# Side-chain replacements in a minibinder against acetolactate synthase

The target was acetolactate synthase from Dethiosulfovibrio, an enzyme of branched-chain amino acid biosynthesis, possibly represented here by a single domain.

Target sequence: MYRRIGVLAQDEPGTMVRIASMVLRRGYDLVSFSAERGREDGLCWCRLEVAEGQERCDRMILQLRRLMETVEVVLFEGASDFERERRSA

Starting 90-residue minibinder: MRRTPIRVNVRNDGKPSISVEIEAVPPDDDPDMLEATVRIREASSDGGRREREFVFTRRWDKNDSDAYRALAYEAMIAVLRLVDRLFFSR

The two are predicted to dock like this:
């Protein structure tokens, strides 16, 4: 069972590395990492899929929110919400 | 026995995207070795595409309980640093 997490963060050098490194170093089972960068708002939208239960996922969300570059972290319950996070134009 | 591949997808808004898939499994003929396969697909904004595959073959003590995670971690970080350099090169 995969849980899907969205991380809105500053689009700066090393941001993707820091997000992925935080997750992997703590032993979370990261299955997918996707990023949409180059947005006009200067932010990067990162989408993570993890093979973790809800309790560990909630802990991961709190840890992600503490990263300096993080603006917002959301947990998606369905694939359609995960797919809606695309460029607004 | 079966391992879910780790996938990395990076898109530059309206510009070429990079897709990476990382898989680490024991080869059938050497149970003491782990092998990582990195598949990179790059698309240009004009619809062109490139696909590359790297295979890292490395002896790894499979009795290490974290060997799979450590291999996947190193490969993921190396790939993301390469991607970061491609998009932010200066």
């Amino acid at each position: 069972m995969y849980r899907r997490i969205g991380v809105l963060a500053q689009d700066e050098p090393g941001t993707m590395v820091r997000i992925a490194s935080m997750v992997l170093r703590r032993g979370y089972d990261l299955v997918s990492f996707s990023a949409e960068r180059g947005r006009e708002d200067g932010l990067c939208w990162c989408r993570l899929e993890v093979a973790e239960g809800q309790e560990r996922c909630d802990r991961m969300i709190l840890q992600l929110r503490r990263l300096m570059e993080t603006v917002e972290v959301v947990l998606f319950e369905g694939a359609s919400d995960f797919e809606r996070e695309r460029r607004s134009a | 026995m079966r391992r879910t591949p780790i996938r990395v997808n990076v898109r530059n808004d309206g510009k070429p995207s990079i897709s990476v898939e990382i898989e680490a499994v024991p080869p059938d003929d050497d149970p003491d070795m782990l092998e990582a396969t990195v598949r990179i697909r790059e698309a240009s904004s004009d619809g062109g595409r490139r696909e590359r595959e790297f295979v890292f073959t490395r002896r790894w003590d499979k009795n290490d309980s974290d060997a799979y995670r450590a291999l996947a971690y190193e490969a993921m970080i190396a790939v993301l640093r390469l991607v970061d350099r491609l998009f932010f090169s200066r």

The target site comprised a strand from Val31 to Arg37, a helical face from Met16 to Arg25, and neighbouring loops. The binder met it with its first strand and first helix. All structures and outcomes came from computation, not from experiment. Each mutant was built on, and compared with, the best design so far, termed the incumbent.

## 1. N12P, I77F, F88M

Binder Asn12 hydrogen-bonded to target Arg37, and Ile77 lay against target Val17, Ala20 and Ser21. Binder Phe88 rested on target Asp11, Glu12, Pro13 and Arg37.

The mutant was a poorer predicted binder. It could not be placed confidently on the target, so no single replacement could be blamed.

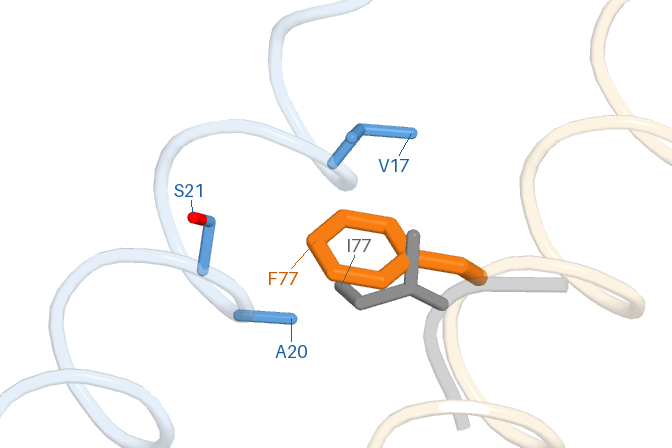
I77F near target Val17, Ala20 and Ser21, with the old side chain gray, the new one orange and target residues blue. Each close-up shows one of several predicted models, with close polar atoms joined by dashes; a bond that most other predictions lack is treated as absent in the text.

## 2. R7P, V8L, Y73A, F87V

On the binder strand, Arg7 formed backbone hydrogen bonds with target Val31 and Phe33, and Val8 grazed the latter. On the helix, Tyr73 hydrogen-bonded to target Ser21 and touched Leu24 and Arg25, while Phe87 met target Arg37.

These replacements were expected to help, and all four entered the incumbent. Binder Pro7 touched target Ser32 but kept only the Phe33 bond, consistent with proline's missing amide hydrogen. Leu8 still grazed target Phe33, Ala73 retained only target Leu24, and Val87 still met target Arg37. Binder Asn12 and Arg69 lost hydrogen bonds, so the contacts offered no clear explanation for the gain.

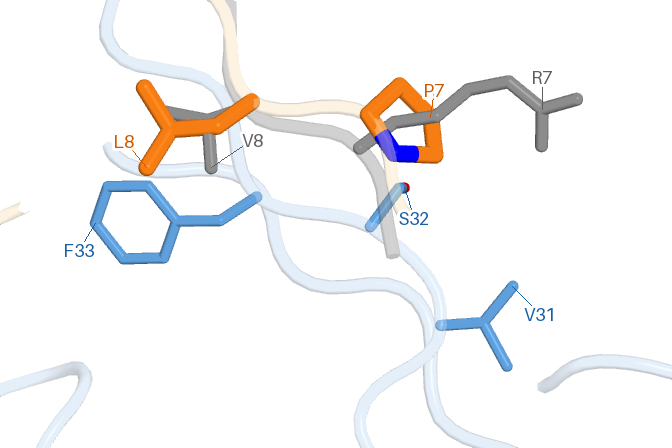
R7P and V8L beside target Val31, Ser32 and Phe33.

## 3. R11Q, R69H, V87E, F88R

Binder Arg11 paired its backbone with target Ala35 and Arg37 and formed a salt bridge with Glu36; binder Arg69 formed another with target Asp29. Binder Val87 and Phe88 both touched target Arg37.

The set was predicted to be strongly deleterious, and no reliable complex emerged. Removing two favorable charge pairs may have contributed.

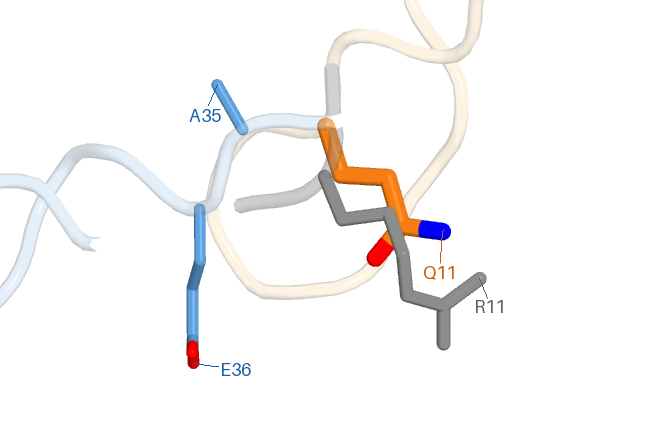
R11Q beside target Ala35 and Glu36.

## 4. L8F, M76I, D84E, F88Y

Binder Leu8 skimmed target Phe33, Met76 touched target Leu24, and Phe88 covered the target's Asp11–Pro13 loop. Binder Asp84 contacted target Pro13 and Val17 and hydrogen-bonded to the Gly14 backbone.

Together, the replacements were expected to hurt. The binding mode was uncertain, although the longer glutamate might have fitted the backbone bond less well.

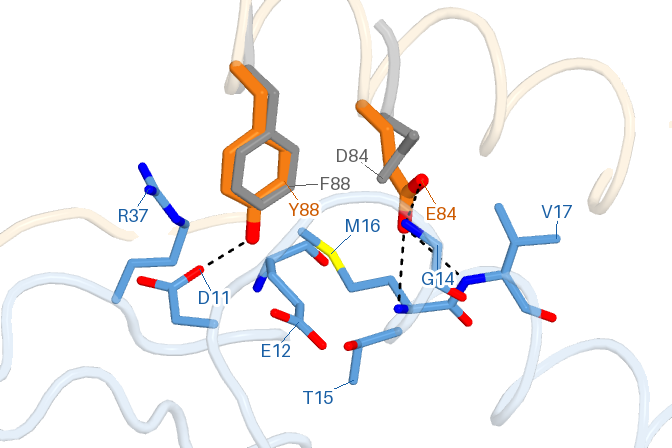
F88Y and D84E among target Asp11, Glu12, Gly14, Thr15, Met16, Val17 and Arg37.

## 5. R2H, I6F, M76L, D84S

Binder Arg2 had no consistent contact, and Ile6 brushed target Leu30 and Val31. Binder Met76 met target Leu24, while Asp84 bonded to target Gly14.

This was a much poorer predicted binder, without a dependable model of the complex. Serine might have fallen short of target Gly14, but its effect was not isolated.

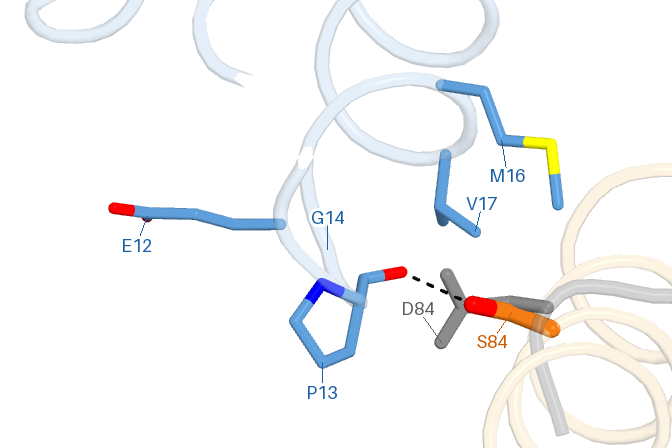
D84S near target Glu12, Pro13, Gly14, Met16 and Val17.

## 6. L8F, V10T, R69M, F88I

Binder Leu8 lay just within reach of target Phe33, Val10 and Phe88 touched target Arg37, and Arg69 paired with target Asp29.

The combination was expected to hurt considerably. Its placement was unresolved; losing a salt bridge and making a nonpolar strand position polar were both plausible costs.

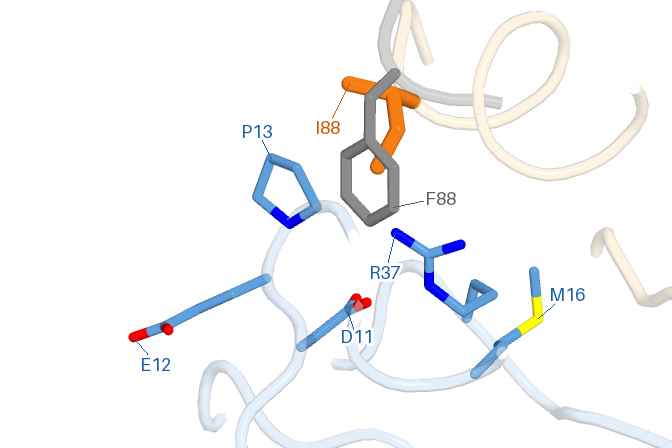
F88I near target Asp11, Glu12, Pro13, Met16 and Arg37.

## 7. I6V, R11W, D13L, V87D

Binder Ile6 grazed target Leu30 and Val31, and Arg11 paired with target Glu36. Binder Asp13 shared a backbone bond with target Arg37, which Val87 also touched.

Predicted binding was far poorer, and the arrangement of the chains was uncertain. As in mutant 3, the binder had lost Arg11 and gained an acid at position 87, leaving both changes suspect.

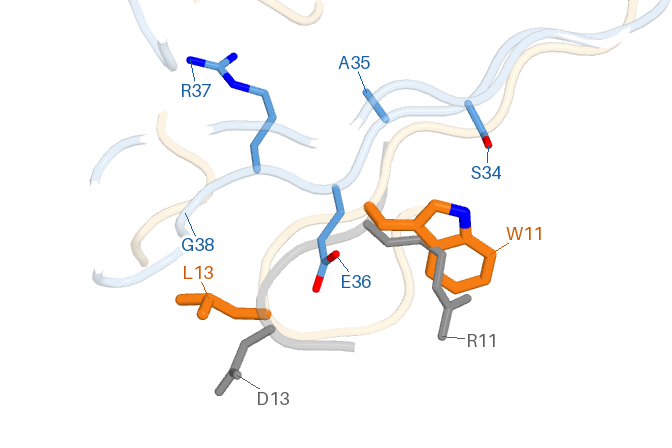
R11W and D13L along target Ser34 to Gly38.

## 8. L8I, V10Q, F88Y

Binder Leu8 lightly touched target Phe33, Val10 met target Arg37, and Phe88 rested on the target's Asp11–Pro13 loop.

The mutant was predicted to be strongly deleterious and gave no trustworthy complex. It was the second to falter with a polar residue at binder position 10, hinting at a preference for hydrocarbon there.

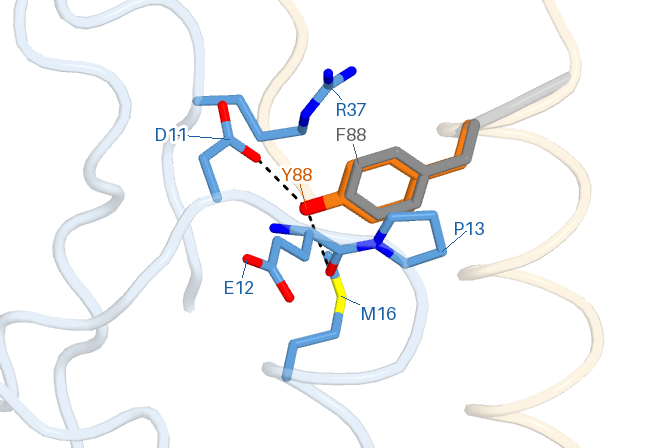
F88Y near target Asp11, Glu12, Pro13, Met16 and Arg37.

## 9. P7L, L8I, F88L

Binder Pro7 touched target Ser32 and bonded to the Phe33 backbone, beside the marginal contact of Leu8. Binder Phe88 lay against target Asp11–Pro13 and Arg37.

A poorer predicted binder resulted, with no well-defined placement. Leucine may have covered the target loop less well than a flat ring.

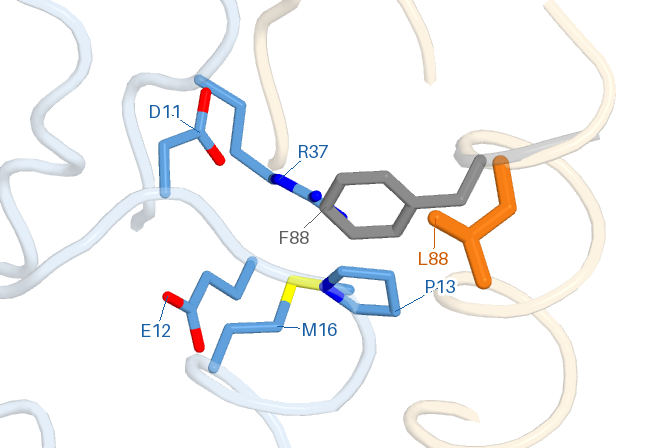
F88L near target Asp11, Glu12, Pro13, Met16 and Arg37.

## 10. P5A

Binder Pro5, early in the first strand, made no persistent contact with the target.

Its replacement was predicted to be strongly beneficial and was carried forward. Ala5 only brushed target Val31, but binder Leu8 now settled against target Phe33, and Val10 against target Met16 and Ala35. Removing proline's backbone constraint probably let the strand seat better, an effect felt several residues away.

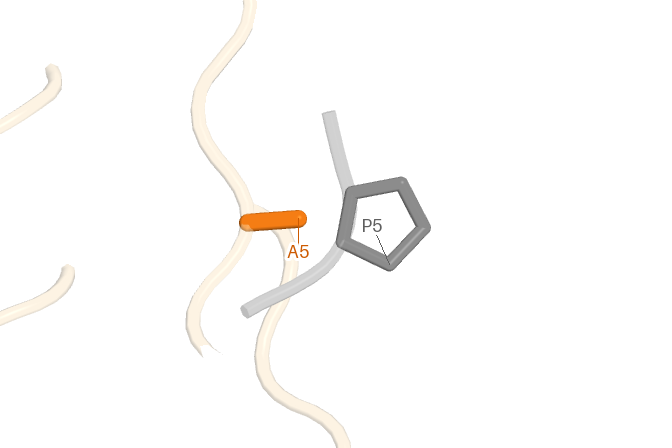
P5A, with no target residue close enough to be drawn.

## 11. N9L, A73L, F88E

Binder Asn9 paired its backbone with target Phe33 and Ala35, Ala73 touched target Leu24, and Phe88 covered target Asp11–Pro13.

These replacements were expected to hurt severely, and the complex could not be modelled with confidence. Glu88 might have been repelled by the target's acidic Asp11 and Glu12.

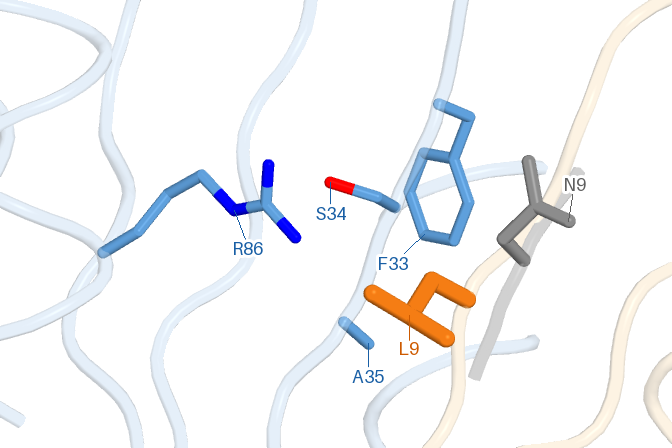
N9L near target Phe33, Ser34, Ala35 and Arg86.

## 12. P7A, N12Q, F88Y

Binder Pro7 touched target Ser32 and bonded to Phe33, Asn12 only skimmed target Arg37 and Gly38, and Phe88 rested on target Asp11–Pro13 and Arg37.

The mutant was a better predicted binder and became the incumbent. Binder Ala7 restored the backbone bond to target Val31, and the longer Gln12 touched and hydrogen-bonded to target Arg37. Tyr88 kept the ring's contacts while adding hydrogen bonds to target Asp11 and the Glu12 backbone. Any of the three could have contributed. Tyrosine's poor showing in mutants 4 and 8 may have reflected its companion replacements or the earlier background.

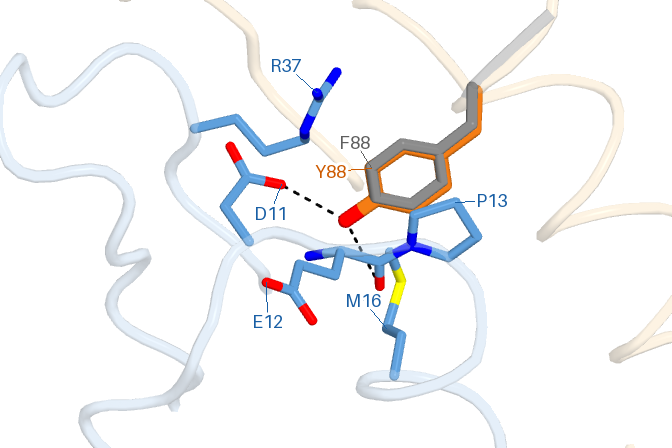
F88Y beside target Asp11, Glu12, Pro13, Met16 and Arg37.

## 13. L8M, R69W, A73E, R81Y

Binder Leu8 contacted target Phe33, Arg69 target Gly27 and Asp29, and Ala73 target Leu24. Binder Arg81 grazed target Val17.

The set was predicted to be markedly deleterious. Met8 and Tyr81 preserved the old contacts, Trp69 kept only target Asp29, and Glu73 gained a salt bridge and hydrogen bond with target Arg25. However, binder Asp13 lost its bond to target Arg37, Ile77 left target Leu24, and binder Lys15 approached the like-charged Arg37. These costs may have outweighed the new charge pair.

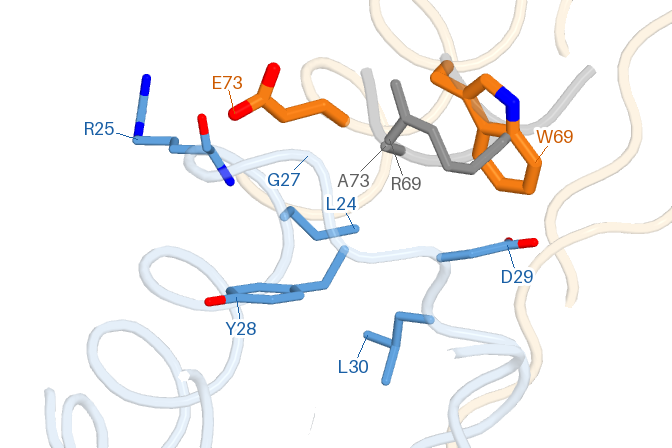
R69W and A73E near target Leu24, Arg25 and Gly27 to Leu30.

## 14. A75V

Binder Ala75, in the first helix, had no steady partner on the target.

This replacement alone gave a much poorer predicted binder. Val75 made no lasting contact either. Binder Ile77 and Arg81 gained contacts with target Ser21 and Val17, respectively, but Val10 lost target Met16 and Ala35. The branched side chain probably disturbed the binder's own packing, altering how helix and strand were presented.

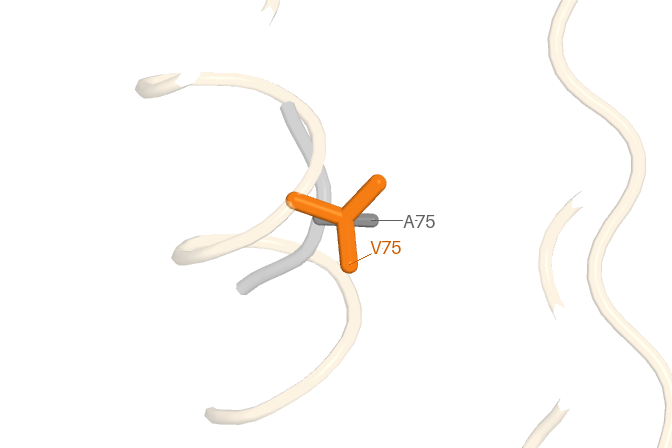
A75V, with no target residue near enough to appear.

## 15. A5S, Q12N, D13P, D84V

Binder Ala5 brushed target Val31, Gln12 and Asp13 hydrogen-bonded to target Arg37, and Asp84 bonded to target Gly14.

The combination was expected to hurt. Ser5 remained peripheral, and Asn12, Pro13 and Val84 of the binder lost all three of those bonds, though Val84 still touched target Pro13 and Val17. New contacts from binder Ile6 to target Leu30 and from Val87 to target Arg37 apparently did not compensate.

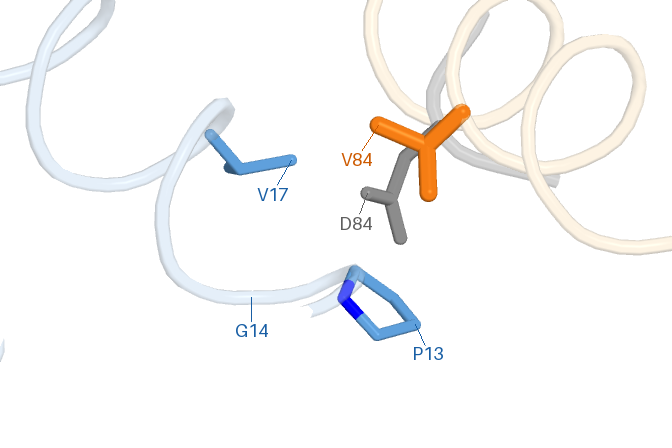
D84V beside target Pro13, Gly14 and Val17.

## 16. N9W, Q12N, A73F

Binder Asn9 paired with the backbone of target Phe33 and Ala35, Gln12 bonded to target Arg37, and Ala73 touched target Leu24.

This mutant was a far poorer predicted binder. The hydrogen bonds survived, while Trp9 reached target Ser34 and Phe73 target Arg25. Yet the binder shifted, with Val10 losing target Met16 and Ala35, and Ile77 losing target Leu24. One or both bulky rings may have displaced it.

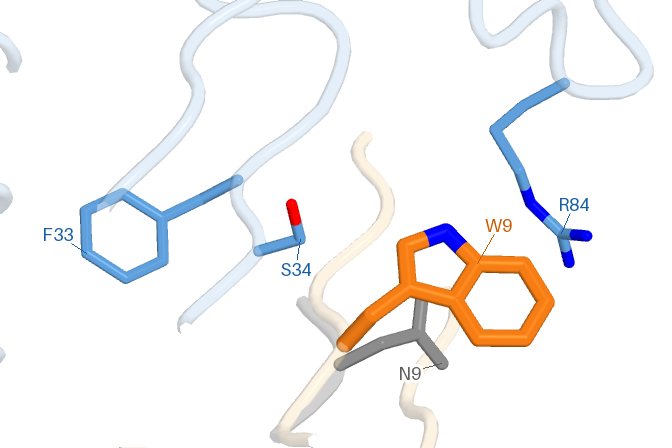
N9W near target Phe33, Ser34 and Arg84.

## What the predictions favored

Mutant 12 was the best design overall, a far better predicted binder than the start, with a confidently modelled interface. It differed from the start by P5A, R7A, V8L, N12Q, Y73A, F87V and F88Y.

Final sequence: MRRTAIALNVRQDGKPSISVEIEAVPPDDDPDMLEATVRIREASSDGGRREREFVFTRRWDKNDSDAYRALAAEAMIAVLRLVDRLVYSR

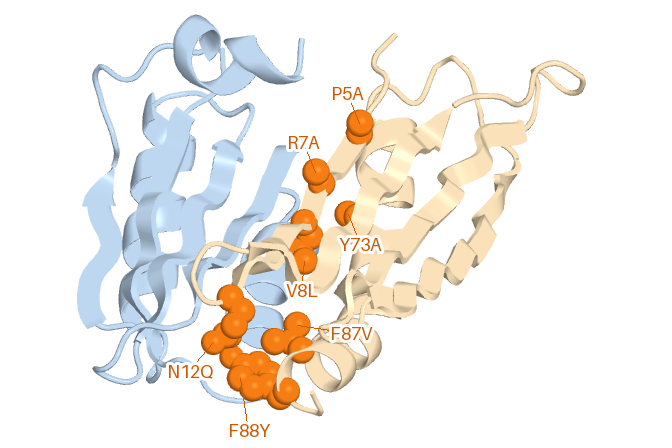
The final complex, with the target pale blue, the binder pale orange and side chains differing from the start as orange spheres.

The predictions favored a proline-free binder strand, with positions 7, 9, 11 and 13 bonding to the backbone of target Val31–Arg37. Nonpolar Leu8 and Val10 filled in against target Phe33, Met16 and Ala35, while Arg11 complemented target Glu36 and Gln12 reached target Arg37. On the binder helix, Ala73, Met76, Ile77, Leu80 and Val87 supplied nonpolar contact with the target's helical face, and Arg69 lay by target Asp29. Asp84 and Tyr88 provided hydrogen bonds to the target's Asp11–Gly14 loop.

The firmest advice, from single replacements, was to avoid proline at binder position 5 and to keep position 75 as small as alanine. More tentatively, the predictions disfavored polar residues at 10, larger side chains at 9 and 73, acids at 87, and loss of Arg11, Asp84 or the aromatic ring at 88.